Minibinder substitutions against an Azospirillum pyridoxamine 5'-phosphate oxidase putative domain-containing protein

The binder covered a surface made of a largely hydrophobic stretch of helix and loop and the face of a neighbouring β-sheet. The target was a pyridoxamine 5'-phosphate oxidase putative domain-containing protein from Azospirillum, possibly a single domain of it, and the binder was a helical design of 69 residues. All structures and binding effects here were computed, not measured.

Target sequence: MTDVAAAGLQPGGGLGDATIAFLARRVSVSVASSDRANRPCVGRALGARASADGARLTVLVDGRANAALVAAVAETGRLAVVISEPSTHRSIQVKGDTAVVATPTADEAALPAHHTDLFVAELVGIGFTEPFVRTVCAHDPADLVALHLRPGAVFDQTPGPNAGAPLSTRVPP

Starting binder: MSYEKNAEKLKEYYEQFKEKVKELAEKFNKEFAEEILKEADDYLKNKNYIKFFYILEVMPDLVIFISLK

Here is the predicted structure of the unmutated complex.
Amino acid sequence: MTDVAAAGLQPGGGLGDATIAFLARRVSVSVASSDRANRPCVGRALGARASADGARLTVLVDGRANAALVAAVAETGRLAVVISEPSTHRSIQVKGDTAVVATPTADEAALPAHHTDLFVAELVGIGFTEPFVRTVCAHDPADLVALHLRPGAVFDQTPGPNAGAPLSTRVPP
Amino acid sequence: MSYEKNAEKLKEYYEQFKEKVKELAEKFNKEFAEEILKEADDYLKNKNYIKFFYILEVMPDLVIFISLK
Repeated sequence: MTDVAAAGLQPGGGLGDATIAFLARRVSVSVASSDRANRPCVGRALGARASADGARLTVLVDGRANAALVAAVAETGRLAVVISEPSTHRSIQVKGDTAVVATPTADEAALPAHHTDLFVAELVGIGFTEPFVRTVCAHDPADLVALHLRPGAVFDQTPGPNAGAPLSTRVPP
Repeated sequence: MSYEKNAEKLKEYYEQFKEKVKELAEKFNKEFAEEILKEADDYLKNKNYIKFFYILEVMPDLVIFISLK
């Protein structure tokens, strides 16, 4: 599969209810962007949540650890978010080019603590230790940055023959 | 603190990671995949398990992201 942006998003142009529910599971979240010179930047996110209508995906990152990624998002608006469930390897990618950088609201700033508890439970269930996982997730709350994305495409990234297959794409304006 | 119990699980993940990245490198970008594998191998050799987990978690998705132009 060479073009994964072909299909439309669900009616209303947002992430579907199944995708929104998947984001609330015990998942890891990875982020990637590229700068104007197309140099890639990657990082681990500390939490993600979709708006109720699925039109907006918010991702929390450690802005100090991911300074280059945050700068790339601010510069180009490009953002890919990969959400994976470690115990099942189920994965999806949500991407777009309209992402913006913002200071988290108080409600958004609470996401990393919740996400960490879920991620600890998931990884302990597959053989990691809790102190290790909490160290992986450690950050200074003052360093949190919110990235807001209007989803443009959604892909199945689950390993197997369907990896990279489009699940939906945003209908153009 | 020692993360040696996690090291065994991480090595298991590393074998899956190498196969996934090698497969994608053959289809998309061999030089980038080789850089990722070298970096991951160096973290494992130096017992830097926090950074090793990080690269195992995020880098396969980056290779897929780059290749889905």

At the start, the binder's N-terminus and helix 1 lay along the target from Ile126 to Thr135, while helix 3 reached from target Phe119 and Phe132 across to Val42 and Arg44. Each mutant was built on the incumbent, the best design up to that point, and compared with it. Substitutions always refer to the binder.

1. N6D changed binder Asn6 in helix 1, which rested on target Phe128 and Phe132 and hydrogen-bonded to Thr129, including its backbone. The mutant was predicted to bind far more avidly than the starting design and became the incumbent. Asp6 kept these interactions and also packed against Thr129. Aspartate has nearly the shape of asparagine, and its charge may have strengthened the hydrogen bonds while suiting the N-terminal end of a helix. The contacts alone did not explain so large a gain.

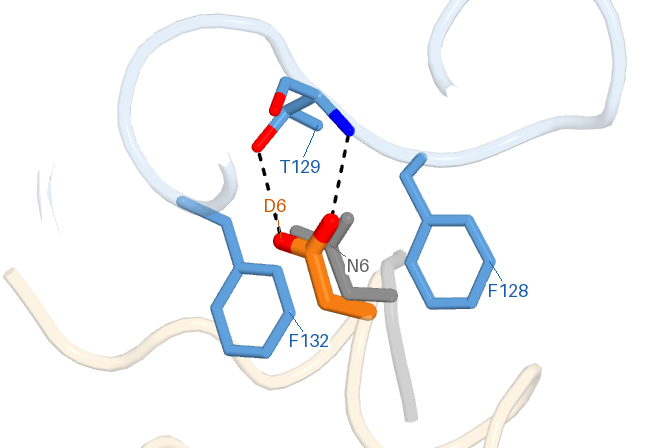
N6D beside target Phe128, Thr129 and Phe132, with the old side chain in gray, the new one in orange and target residues in blue. Here and below, any dashes link polar atoms that lie close in one sampled model; the description keeps to bonds found in a majority of the models.

2. Y13E replaced binder Tyr13 in helix 1, which only grazed target Phe128. The modelled complex bound much less tightly than the incumbent, and the mutant was discarded. It could not be placed on the target with confidence. A carboxylate may have been poorly tolerated next to the Phe128 ring, although so faint an original contact hardly accounted for the size of the loss.

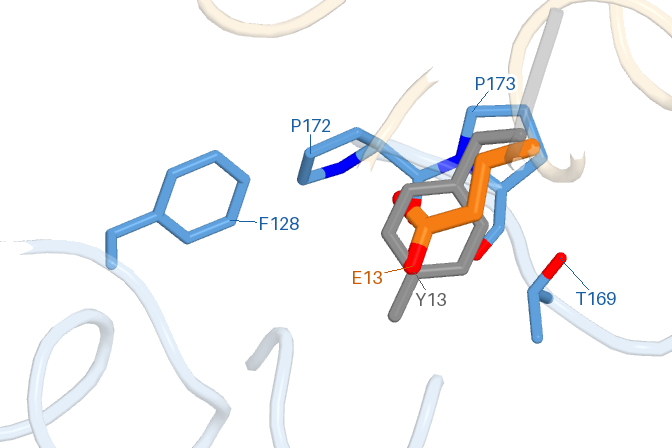
Y13E, overlaid on the earlier design's pose, with target Phe128, Thr169, Pro172 and Pro173.

3. K9F/Y13F/D61E altered helices 1 and 3. Binder Lys9 had hydrogen-bonded to the backbone of target Ile126 and leaned on Phe128, Tyr13 had brushed Phe128, and Asp61 had sat against Val82. Modelling suggested that the substitutions loosened binding, so the incumbent stayed. Phe9 lay on Gly127 and Phe128, Phe13 made no stable contact, and Glu61 scarcely reached Val82. Phenylalanine cannot donate lysine's hydrogen bond, a plausible cost, but the effects of the substitutions could not be separated.

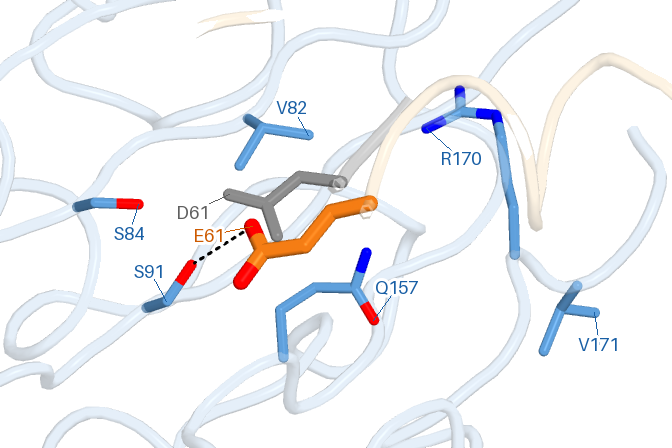
D61E with target Val82, Ser84, Ser91 and Gln157.

4. D6I replaced binder Asp6, which was hydrogen-bonded to target Thr129 and packed against it, Phe128 and Phe132. The mutant was expected to bind far less avidly than the incumbent and was dropped. No reliable binding pose emerged. Isoleucine is β-branched and its side chain cannot form hydrogen bonds, so the position probably needed a compact polar partner for Thr129, despite the aromatic rings around it.

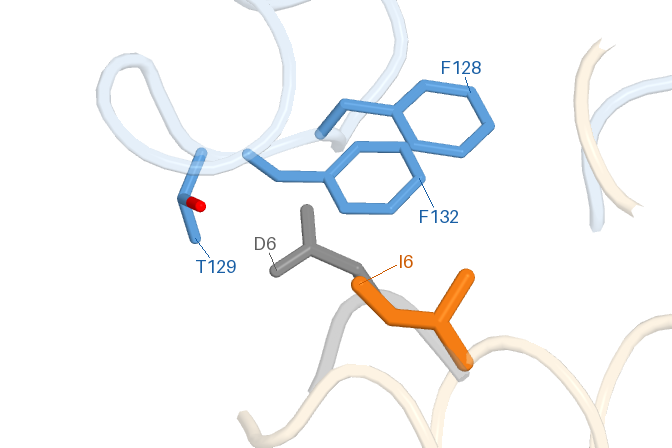
D6I with target Phe128, Thr129 and Phe132.

5. F32L/I50K/E57H changed binder Phe32 in helix 2, which touched target Pro40, and two helix 3 residues: Ile50, against Phe132, Thr135 and Val136, and Glu57, against Arg44. The predicted complex was much weaker than the incumbent's, and nothing was kept. The binder shifted, Leu32 lost steady contact, and Lys50 retained Thr135 and Val136 but not Phe132. His57 left Arg44 and lightly touched Ser28, Ser30 and Phe119. Putting a charge on a hydrophobic patch and removing an acid beside an arginine could each have contributed.

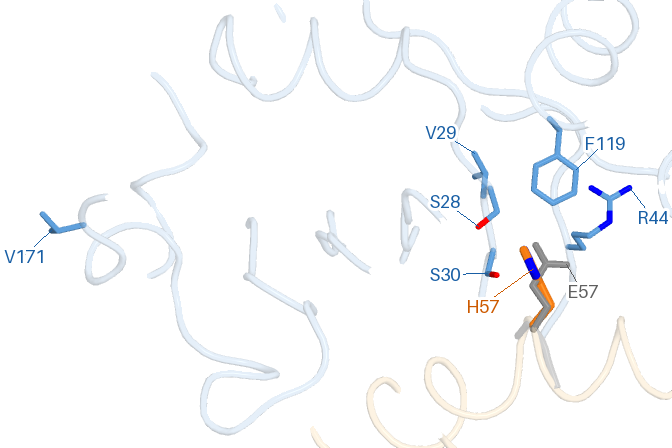
E57H with target Ser28, Ser30, Arg44 and Phe119.

6. Q16I/I50N paired binder Gln16 in helix 1, which had no lasting target contact, with Ile50, which lay on target Phe132, Thr135 and Val136. In the model the pair loosened binding, and the incumbent was retained. Ile16 also stayed out of contact, while Asn50 reached only Val136. As with lysine, a polar residue at position 50 gave up Phe132, which suggested a preference for a nonpolar side chain, though neither substitution was tested alone.

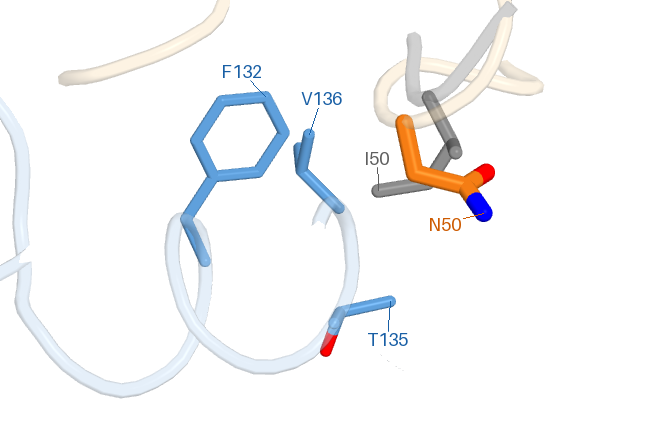
I50N with target Phe132, Thr135 and Val136.

7. Y13M/F65E/L68N replaced binder Tyr13, at the edge of target Phe128, and two residues late in helix 3: Phe65, which rested on Gln93, and Leu68, which had no steady contact. The mutant was predicted to bind more avidly than the incumbent and took its place, carrying all three substitutions forward. In a shifted pose, Met13 packed on Phe128, Glu65 touched Ala80 and formed a salt bridge with Lys95, and Asn68 met Phe155. Flexible methionine may have fitted Phe128 better than a rigid ring, and glutamate complemented the lysine's charge, but no single substitution could be credited.

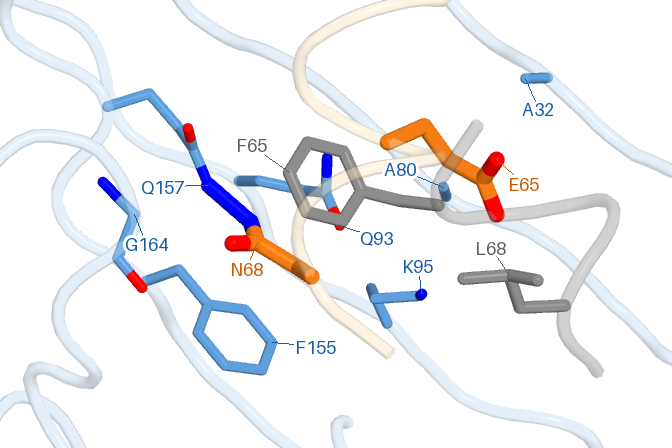
F65E and L68N with target Ala80, Gln93, Lys95, Phe155 and Gln157.

8. K5E/P60H changed binder Lys5 in helix 1, which leaned on target Thr129, and Pro60 in helix 3, which made no consistent contact. The computed complex bound less tightly than the incumbent and was set aside. Glu5 lost Thr129, and His60 just brushed Ser84 and Ser91. Binder Tyr3, Lys9 and Phe32 picked up contacts, but Met13 and Phe53 came off target Phe128 and Val58 came off Arg44. The charge reversal may have unsettled the fit along the target loop, although His60 could also have played a part.

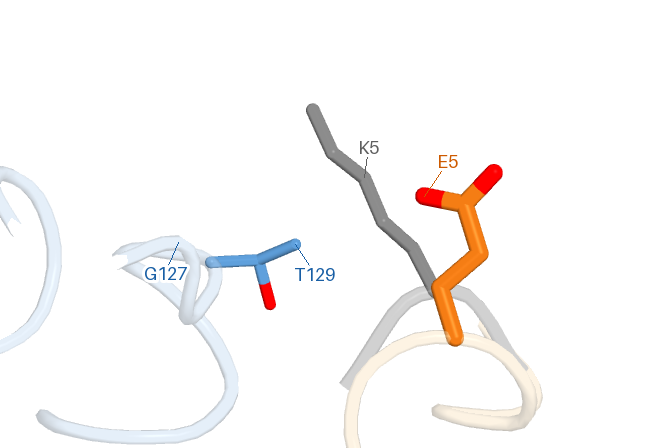
K5E with target Gly127 and Thr129.

9. Y3V/D6Q/D61W touched both ends of the interface. Binder Tyr3, in the N-terminal loop, had lain on target Phe132 and hydrogen-bonded to Thr135. Asp6 had gripped Thr129, and Asp61 had hydrogen-bonded to Ser30 and touched Val82. The model indicated much looser binding, and the mutant was rejected. Its position on the target was uncertain. Glutamine, longer than aspartate and uncharged, may have missed the geometry at Thr129, but the missing ring at position 3 or the bulk of Trp61 could also have been responsible.

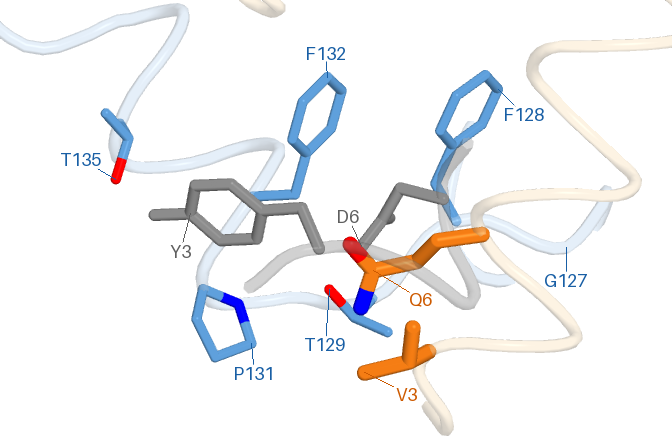
D6Q and Y3V, overlaid on the earlier design's pose, with target Phe128, Thr129, Phe132 and Thr135.

10. Y3F/V63I removed the hydroxyl of binder Tyr3, which contacted target Phe132 and hydrogen-bonded to Thr135, and enlarged Val63, a helix 3 residue without a stable contact. The mutant was expected to bind about as avidly as the incumbent, which stayed. Phe3 packed on Pro131, Phe132 and Thr135, and Ile63 remained clear of the target. The pose moved: binder Ile50 gained target Val136, Leu62 replaced Asp61 at Ser30, and Ile64 lost Gln157. The hydrogen bond from position 3 thus appeared dispensable when a ring remained, though the new packing may have compensated.

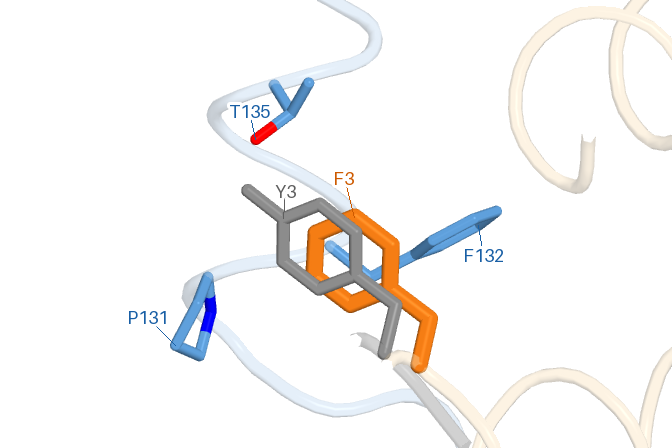
Y3F with target Pro131, Phe132 and Thr135.

11. L10D/Y54W replaced binder Leu10 in helix 1, which sat against target Phe128 and Phe132, and Tyr54 in helix 3, which lay on Gly43 and Arg44 and hydrogen-bonded to the Val42 backbone. The predicted complex bound far less tightly than the incumbent and was not taken further. The binder adopted a different pose, with Asp10 out of steady contact and Trp54 only grazing Arg44. A charge against the phenylalanines was probably costly, and the larger, hydroxyl-free tryptophan may have added to the loss.

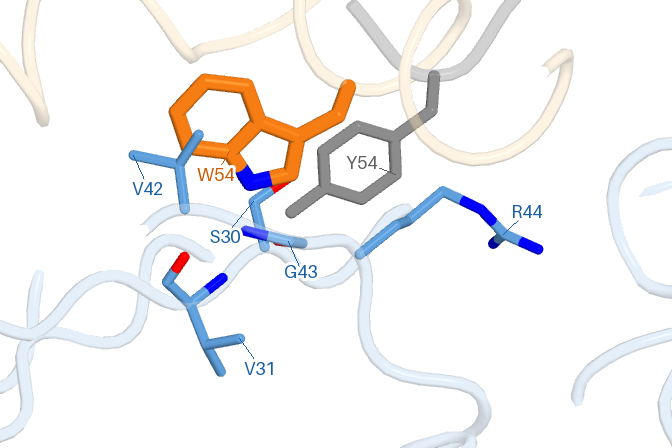
Y54W, with the old binder overlaid on the new pose, beside target Val42, Gly43 and Arg44.

12. Y3L/D6Q/V58Y changed binder Tyr3 (against target Phe132 and Thr135), Asp6 (bonded to Thr129) and Val58 in helix 3 (on Val42, Gly43 and Arg44). Modelling pointed to much looser binding, leaving the incumbent in place. No trustworthy pose was found. As in mutant 9, Gln6 came with a nonaromatic residue at position 3, so the two remained confounded. Tyrosine may also have been too large for the space valine had filled.

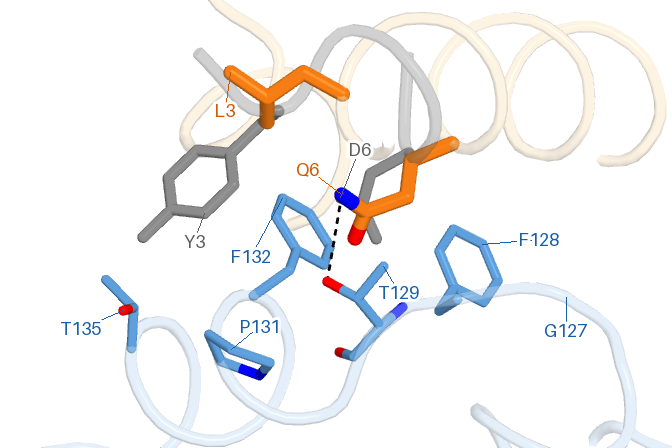
D6Q and Y3L with target Phe128, Thr129, Phe132 and Thr135.

13. P60H/D61F altered neighbours in helix 3. Binder Pro60 had no steady partner, while Asp61 hydrogen-bonded to target Ser30 and packed against it and Val82. The mutant was predicted to bind more avidly than the incumbent and succeeded it with both substitutions. His60 again only skimmed Ser84 and Ser91, whereas Phe61 spread over Ser30, Ala32, Val42, Ala80 and Val82. Binder Tyr54 gained packing and a hydrogen bond to the backbone at target Val136, and Ile64 reached Val82, while Val58 lost Arg44 and Leu62 lost Val42. A ring covering these small, mostly nonpolar sheet residues was the likelier source of the gain, since His60 had also appeared in the predicted weaker mutant 8. Removing proline from the helix could still have helped.

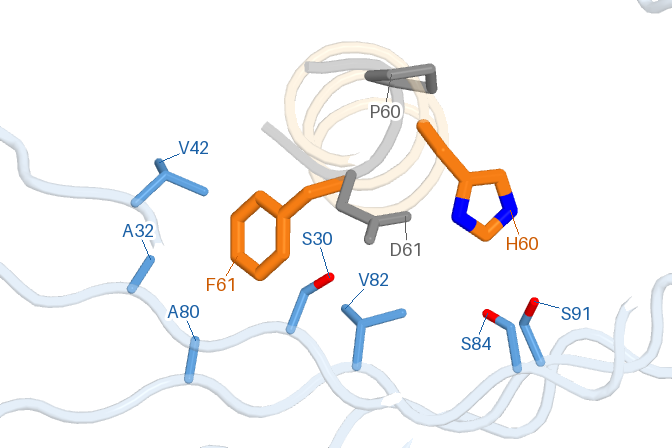
D61F and P60H with target Ser30, Ala32, Val42, Ala80, Val82, Ser84 and Ser91.

14. Q16V replaced binder Gln16, which did not consistently touch the target. The computed complex bound about as tightly as the incumbent, so the substitution was not adopted. Val16 made no stable contact either, and binder Asn68 lost its packing on target Gln157. Position 16 seemed to lie outside the working interface, which also pointed to I50N as the likelier cause of the loss in mutant 6.

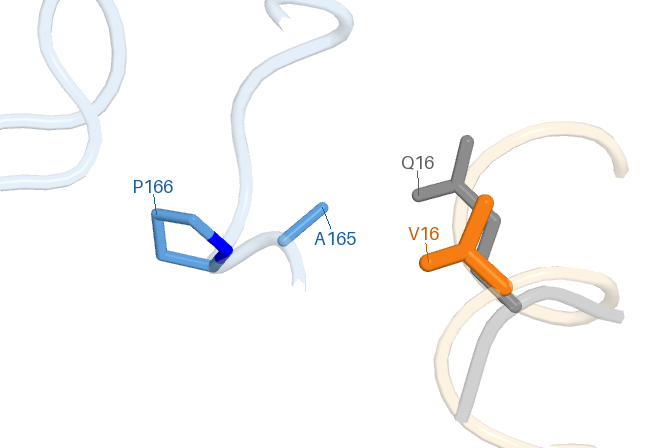
Q16V with target Ala165 and Pro166.

15. Y3R/L10Q changed binder Tyr3, on target Phe132 and Thr135, and Leu10, on Phe128 and Phe132. The model suggested greatly loosened binding, and the incumbent stood. The mutant had no dependable pose. Both substitutions put polar groups where hydrophobic surface had covered Phe132, a likely cause, although their individual shares were unknown.

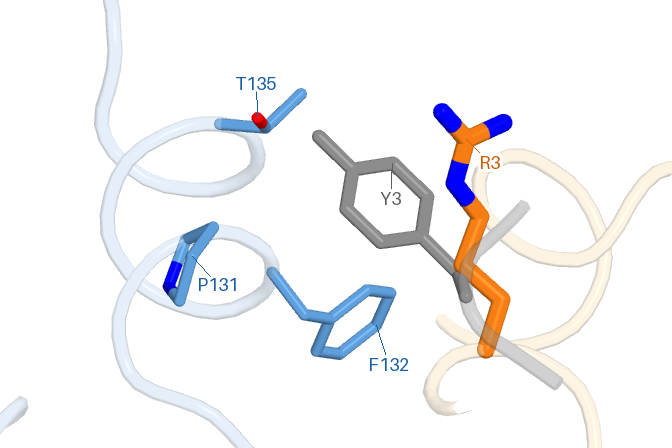
Y3R with target Pro131, Phe132 and Thr135.

The best design overall was mutant 13, carrying N6D/Y13M/P60H/D61F/F65E/L68N. It was predicted to bind far more tightly than the starting design, with a confidently modelled interface.

Final binder: MSYEKDAEKLKEMYEQFKEKVKELAEKFNKEFAEEILKEADDYLKNKNYIKFFYILEVMHFLVIEISNK

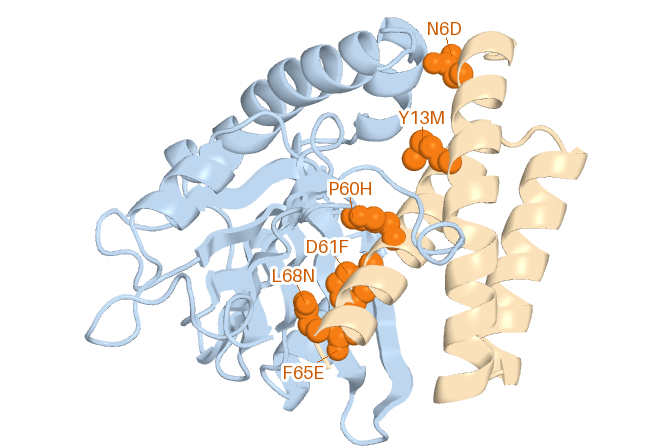
The whole final complex, with the target in pale blue, the binder in pale orange and the side chains that differ from the start as orange spheres.

The predictions favoured a short hydrogen-bonding residue, best of all aspartate, at binder position 6 facing target Thr129. Around it, they favoured hydrophobic cover for target Phe128 and Phe132, supplied by an aromatic ring at binder position 3 and by Leu10, Met13 and Ile50. Binder Phe53, never varied, extended that cover to target Phe119, Leu123 and Val136. The best design also kept binder Lys5 and Lys9 along the target loop, Tyr54 between target Arg44 and Val136, and the compact Val58 on Val42.

On the sheet, the favoured design placed phenylalanine at binder position 61 over target Ala32, Val42, Ala80 and Val82. Its acids Glu57 and Glu65 formed salt bridges with target Arg44 and Lys95, and its Asn68 hydrogen-bonded to target Gln93 and packed on Phe155 and Gln157.

The clearest things to avoid, according to the predictions, were isoleucine at binder position 6 and glutamate at 13, each tested alone. Combined substitutions gave weaker evidence against glutamine at 6, polar or charged residues at 10 and 50, loss of the ring at 3, and bulkier side chains at 54 and 58.